The starting design was a 112-residue nanobody directed at ribosome hibernation promoting factor from Pseudomonadota.

Target: MNLSISGRRLDVTPAIREYVTNKLARVLRHFDHVIDTQVMLSVEPLRHKAEITMHLSGKDIHCEAVDENLYAAIDLLIDKLDRQVIKHKDKLQNHANESVKRHSAAESAPQP

Starting nanobody: EVQLVESGGGLVQAGGSLRLSCVASGIDVNLDVMAWYRQPPGNERDWVATIFKTLISYADSVKGRFTVSRDNAKNTLYLQMNSLEPEDTATYYCWDYDKKIWGQGTLVTVSS

Backbone model:
């Protein structure tokens, strides 16, 4: 997975990069099929914005959040992303369960 | 019991290479968010790299010179350090973000 973290009117420090990386890692516990992820952080008086675009196979998820504190904006963003990733994973698991169920019915276990 | 044990530190000339190991017990390094940190003499502990599944992120100061990897069969996290500089002199620590456990550290000294 390719991770890009960019800033608008903000230098992305090692501390910010570490924070985003660690928070994103927790979201990825729910889903393995991420192609790349782009994070944009913007700092303005009283309005810090965090945006993320996550490219999955066949789907893109876009989330954003705003707060007076940048780390709080990142936390809110990650919560939104986590909910979207879980929702997408549930759709894929339902689809995969339907496929496995059909294959299992057609490929009965070897008989004694 | 959860335990992380680093090894592979030592004295090396500038431009040289070392590979650090972090052997884990009581956890599976493939399931947890793992990181390397370093503490230069007289300074605070600095983030070096994080690894989780296909997500790998580095501090800018080591990007291109250091490579983190793992061996699931040996339950071991590695840090390959190339093109070492005197500024890389530090005690290097393995960190499990999920278990909140540090290793004991391994000292790397890079001489001019």

The nanobody lay along a target helix running through Arg17, Glu18, Thr21, Ala25 and Arg29, meeting it with all three CDR loops and framework residues Tyr37, Trp47 and Asp60. Numbering is sequential along each chain rather than by an antibody scheme. All structures and outcomes here were computed, and none was tested experimentally.

## Mutant 1

The substitutions were phenylalanine 52 to tryptophan and serine 57 to leucine, both in CDR2. Phe52 had packed against target Ala25, Leu28 and Arg29, while Ser57 hydrogen-bonded to target Thr21. With both introduced, the predicted verdict for binding was severe impairment. No reliable pose emerged, and either larger side chain may have crowded the helix.

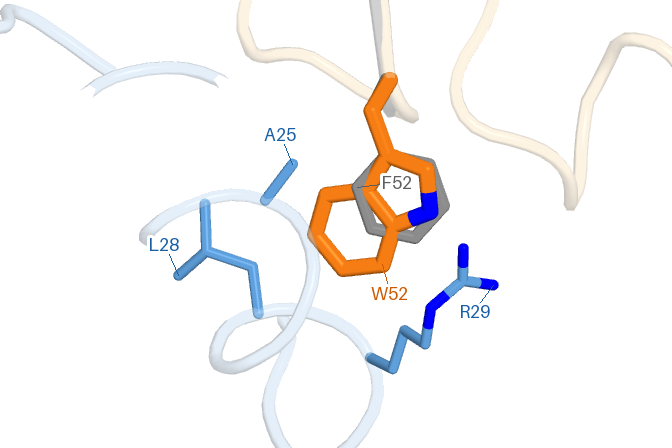
Phenylalanine 52 to tryptophan, overlaid on the parent pose (old side chain gray, new orange), with target Ala25, Leu28 and Arg29 in blue. In every panel, a dashed line is a polar contact in that particular model; some don't hold up in repeat predictions, and the text doesn't count them.

## Mutant 2

Leucine 31 to aspartate (CDR1) was combined with tyrosine 58 to leucine (CDR2). Leu31 had made a backbone hydrogen bond to target Arg29, and Tyr58 grazed target Arg17. This mutant was the stronger predicted binder and became the parent sequence. Both contacts persisted, and binder Trp47 gained target Pro14, but binder Lys53 lost its hydrogen bond to target Leu28 and salt bridge to target Asp32. These shifts did not clearly explain the gain.

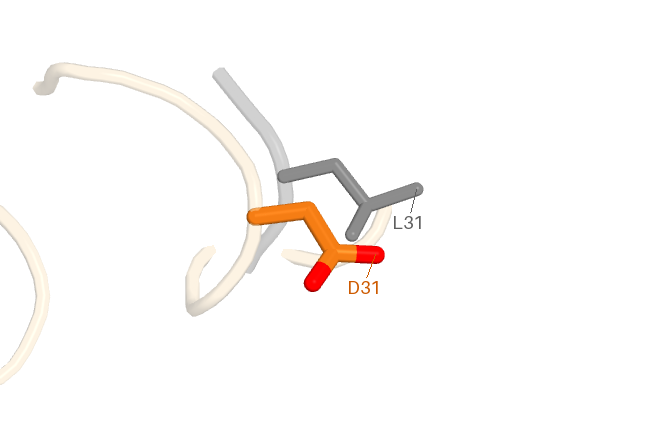
Leucine 31 to aspartate, with no target residue near enough to draw.

## Mutant 3

Next came valine 33 to isoleucine (CDR1) and threonine 54 to serine (CDR2). Val33 had rested on target Ala25, and Thr54 brushed target Met1. The computed effect on binding was favorable, and both were carried forward. Ile33 additionally reached target Arg26 and Arg29, and Ser54 formed a backbone-to-backbone hydrogen bond with Met1. Either may have outweighed losses elsewhere, including the hydrogen bond from binder Asp31.

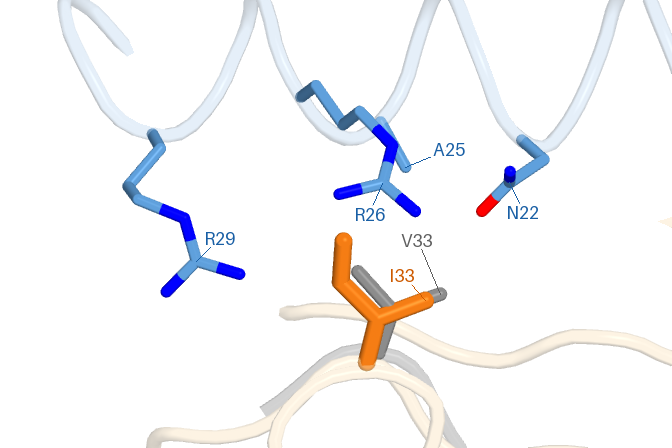
Valine 33 to isoleucine, with target Asn22, Ala25, Arg26 and Arg29.

## Mutant 4

The binder was altered by lysine 53 to glutamate and serine 57 to valine. Lys53 had lain against target Asp32, and Ser57 bonded to target Thr21. The modelled grip loosened. Glu53 placed a negative charge beside Asp32, while Val57 touched target Leu3, Arg17 and Thr21 without a hydrogen bond. Repulsion, the missing bond or both probably contributed.

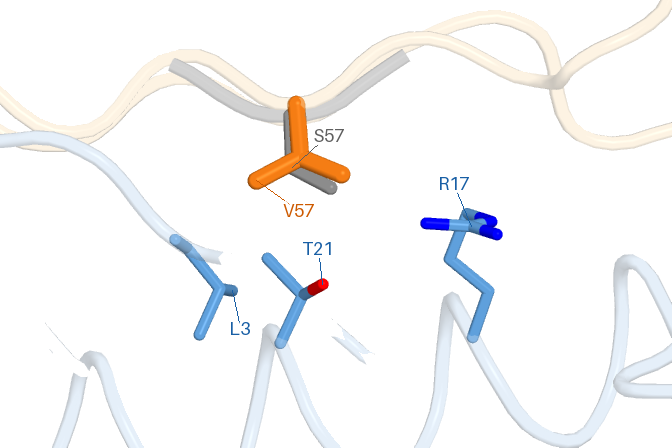
Serine 57 to valine, with target Leu3, Arg17 and Thr21.

## Mutant 5

Serine 57 to tyrosine was tried alone, replacing the hydrogen-bond partner of target Thr21. One would expect this mutant to bind far more weakly than the parent sequence. It could not be placed reliably, and the ring was probably too large to stand in for serine.

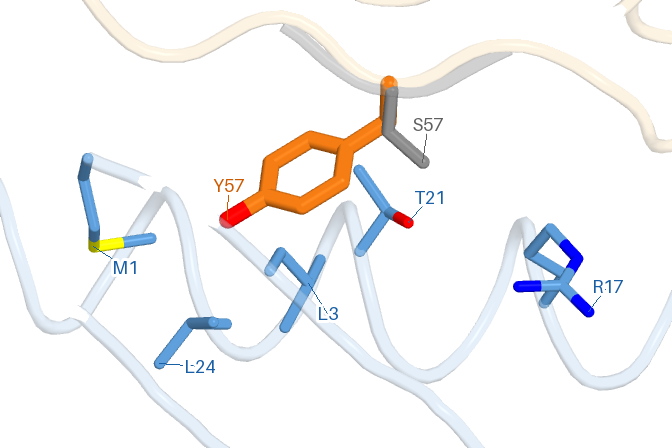
Serine 57 to tyrosine on the parent pose, with target Leu3, Arg17, Thr21 and Leu24.

## Mutant 6

Isoleucine 33 to phenylalanine changed a residue packed against target Ala25, Arg26 and Arg29. The predicted result was a large impairment of binding. The pose became uncertain, suggesting that this space suited an aliphatic side chain better than a rigid ring.

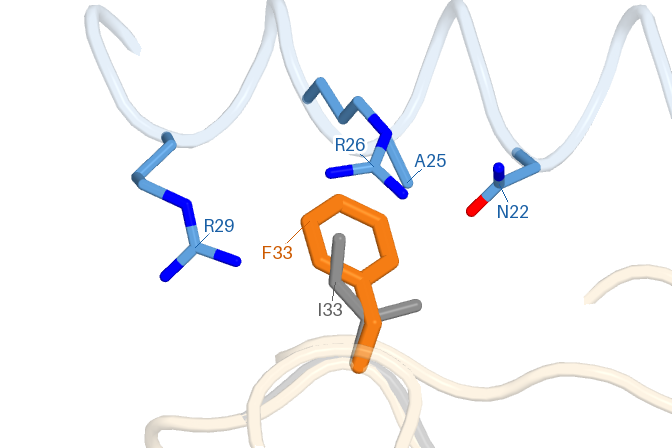
Isoleucine 33 to phenylalanine on the parent pose, with target Ala25, Arg26 and Arg29.

## Mutant 7

Leucine 55 to alanine changed a CDR2 residue nestled among target Leu3, Ala25 and Leu28. This mutant was much the weaker predicted binder and lacked a dependable pose. A lone methyl group probably could not fill that hydrophobic patch.

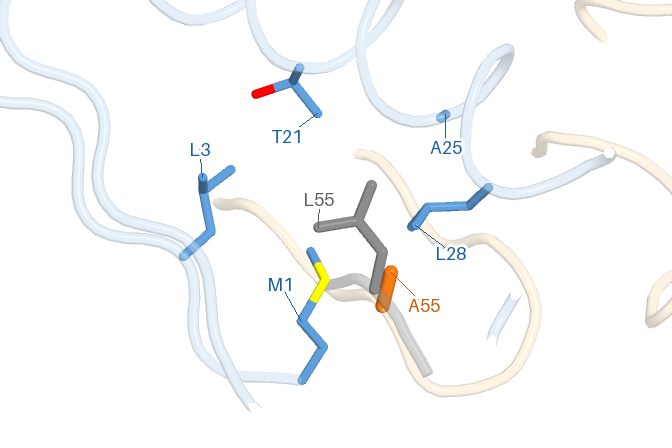
Leucine 55 to alanine on the parent pose, with target Leu3, Ala25 and Leu28.

## Mutant 8

Leucine 55 to isoleucine addressed the same contact with target Leu3, Ala25 and Leu28. The computed effect on binding was strongly unfavorable, with no trustworthy pose. Isoleucine matches leucine in size but branches closer to the backbone, so shape apparently mattered as well as hydrophobicity.

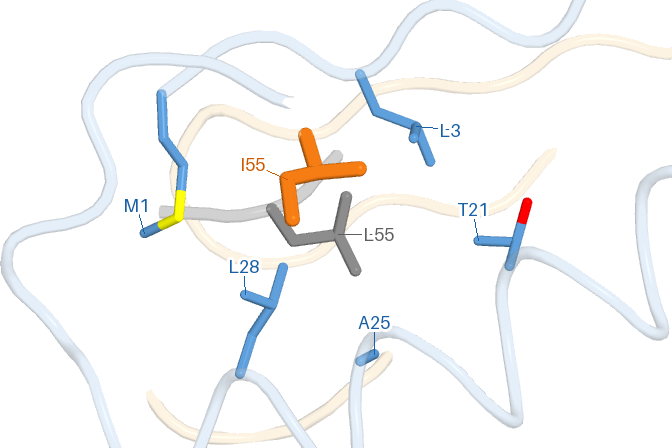
Leucine 55 to isoleucine, with target Leu3, Ala25 and Leu28.

## Mutant 9

Serine 57 to aspartate accompanied aspartate 98 to lysine (CDR3). Ser57 had bonded to target Thr21, and Asp98 formed a salt bridge with target Arg29. The predicted grip loosened sharply, leaving the pose unresolved. Lysine might repel Arg29, and burying aspartate is costly, but the two effects could not be separated.

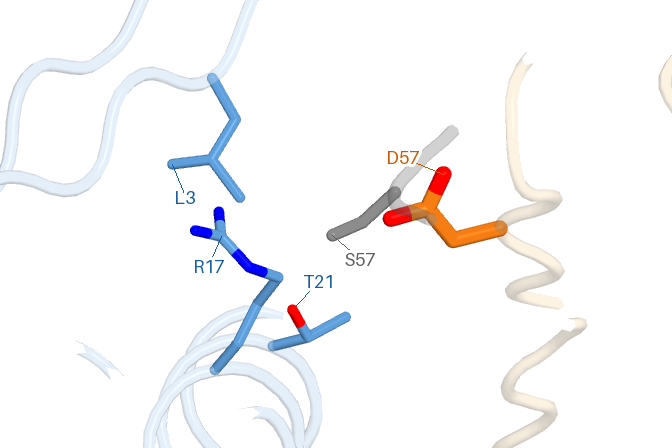
Serine 57 to aspartate, with target Leu3, Arg17 and Thr21.

## Mutant 10

Phenylalanine 52 to leucine was paired with serine 54 to aspartate. Phe52 had covered target Ala25, Leu28 and Arg29, and Ser54 bonded to the backbone of target Met1. Far weaker binding would be expected of this mutant, which had no convincing pose. Lost aromatic packing or added negative charge near target Asp32 could have been responsible.

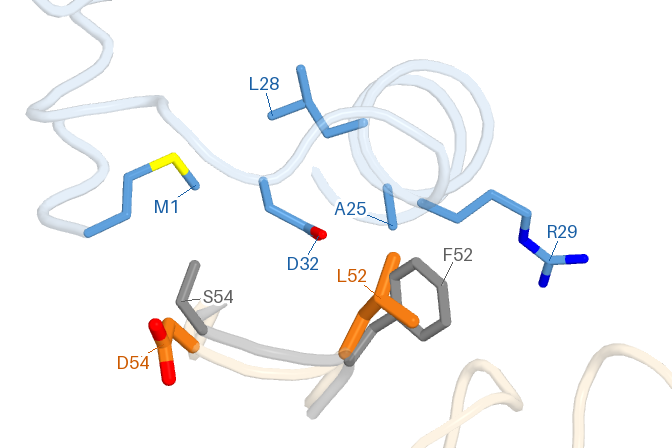
Phenylalanine 52 to leucine and serine 54 to aspartate, with target Met1, Leu28, Arg29 and Asp32.

## Mutant 11

Serine 54 to glutamate changed only the residue bonded to the backbone of target Met1. The predicted verdict was impaired binding. Glu54 merely skimmed Met1, and the hydrogen bond was gone. Threonine had also lacked it, so a small residue may have let the backbones approach.

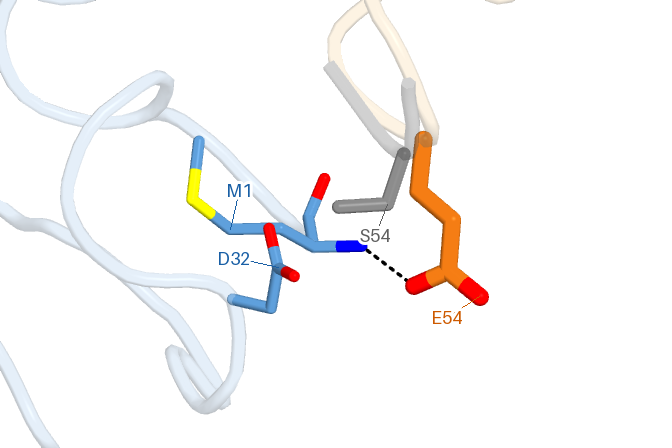
Serine 54 to glutamate, with target Met1 and Asp32.

## Mutant 12

Tyrosine 97 to threonine changed a CDR3 residue that leaned on target Asn22. This mutant was the stronger predicted binder and became the parent sequence. Thr97 hardly reached Asn22, but binder Asp31 regained its backbone hydrogen bond to target Arg29. Removing the ring perhaps let the nanobody settle more comfortably.

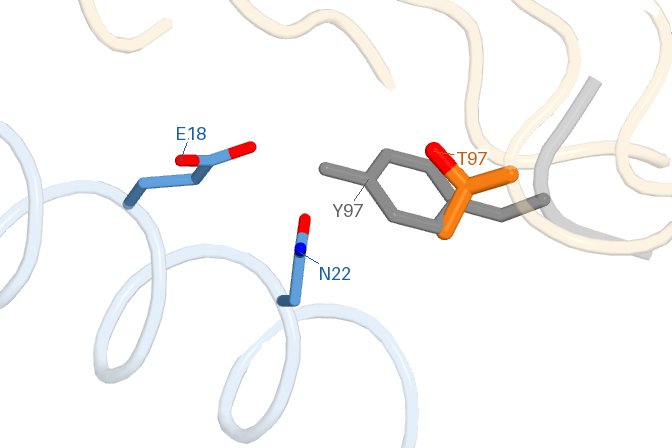
Tyrosine 97 to threonine, with target Glu18 and Asn22.

## Mutant 13

Serine 57 to proline returned to the partner of target Thr21. The computed effect on binding was highly unfavorable. Pro57 still packed against Thr21 but made no hydrogen bond, and it may have strained the backbone. Binder Lys63 no longer sat near the like-charged target Arg17, which evidently did not compensate.

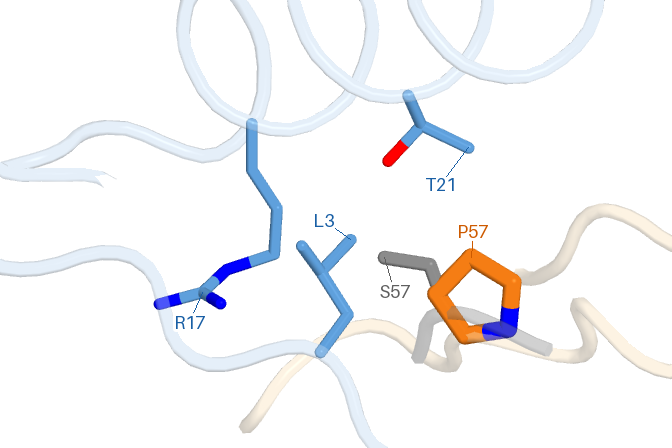
Serine 57 to proline, with target Leu3, Arg17 and Thr21.

## Mutant 14

The binder was altered by isoleucine 33 to valine and leucine 55 to alanine. Ile33 had contacted target Ala25 and Arg29, while Leu55 by then touched target Met1, Leu3, Leu24, Ala25 and Leu28. The modelled grip slackened greatly, with no reliable pose. Both substitutions removed hydrophobic bulk, though Ala55 alone had done similar harm earlier.

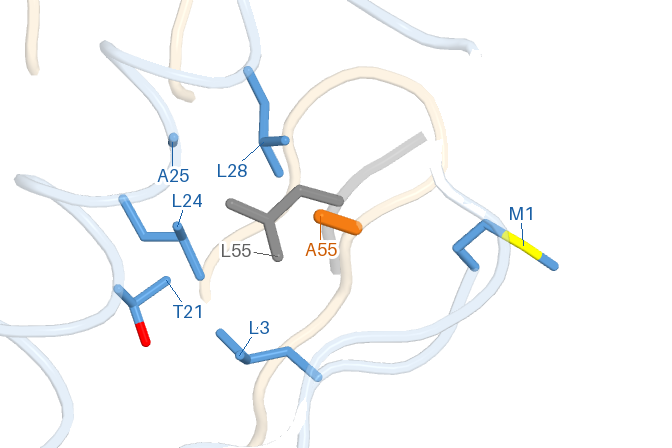
Leucine 55 to alanine, with target Met1, Leu3, Leu24, Ala25 and Leu28.

## Mutant 15

Leucine 55 to valine changed the residue spanning that same target patch. One would expect this mutant to bind much more weakly than the parent sequence. Val55 retained only target Met1, and binder Ile33, Phe52 and Lys53 also lost contacts. Leucine's reach probably helped seat the neighboring residues.

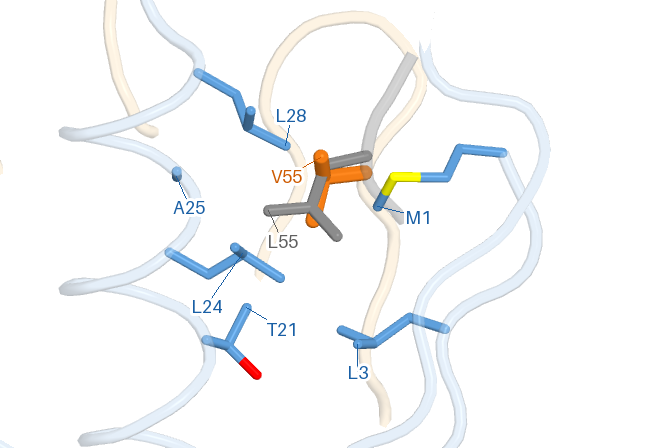
Leucine 55 to valine, with target Met1, Leu3, Leu24, Ala25 and Leu28.

## Mutant 16

Leucine 55 to isoleucine was joined by aspartate 98 to glutamine. Leu55 had filled the target's hydrophobic patch, and Asp98 paired with target Arg29. Binding was predicted to be badly impaired, and no credible pose was found. Glutamine cannot form a salt bridge, but its share was unclear because Ile55 had already been damaging alone.

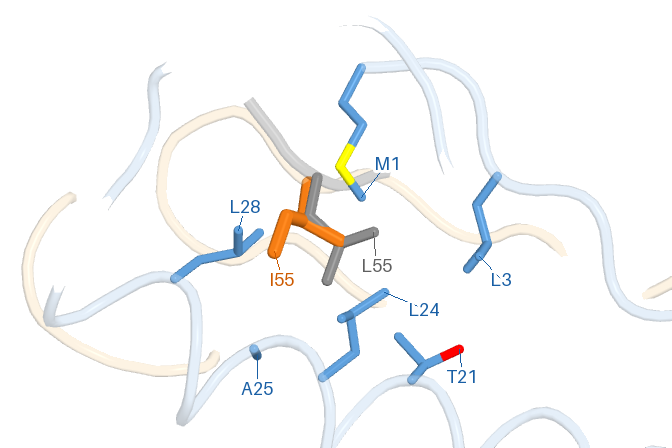
Leucine 55 to isoleucine on the parent pose, with target Leu3, Leu24, Ala25 and Leu28.

## The final design and the target's preferences

Mutant 12 was the best overall, carrying Asp31, Ile33, Ser54, Leu58 and Thr97. It was predicted to bind far better than the starting design, with a confidently modelled interface.

Final nanobody: EVQLVESGGGLVQAGGSLRLSCVASGIDVNDDIMAWYRQPPGNERDWVATIFKSLISLADSVKGRFTVSRDNAKNTLYLQMNSLEPEDTATYYCWDTDKKIWGQGTLVTVSS

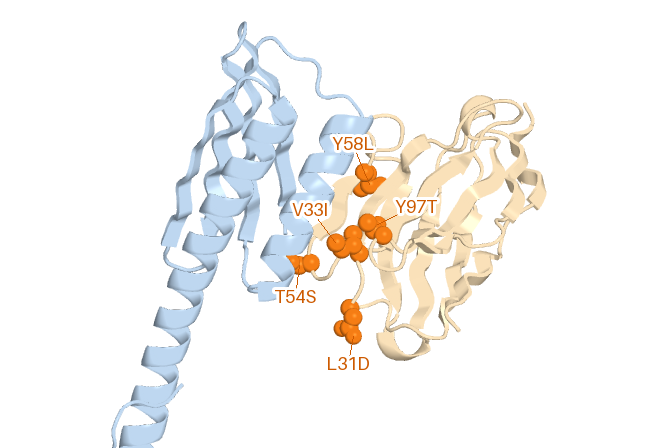
The final complex, with the target pale blue, the binder pale orange and the substituted side chains as orange spheres.

The predictions favored a binder with leucine at 55, filling the patch around target Leu3, Leu24, Ala25 and Leu28, and serine at 57, hydrogen-bonding to target Thr21. Every mutant replacing either fared worse. They also favored isoleucine over an aromatic ring at 33, a small residue at 54 beside target Met1, and threonine over tyrosine at 97.

Binder Phe52 and the salt bridge from binder Asp98 to target Arg29 seemed worth keeping, although neither was changed alone. The framework added untested support, with Tyr37 bonding to target Glu18, Trp47 packing on the helix and Asp60 pairing with target Arg17. The features to avoid were shorter or beta-branched residues at 55, extra bulk at 57 and, more tentatively, negative charge near target Asp32 or positive charge facing target Arg29.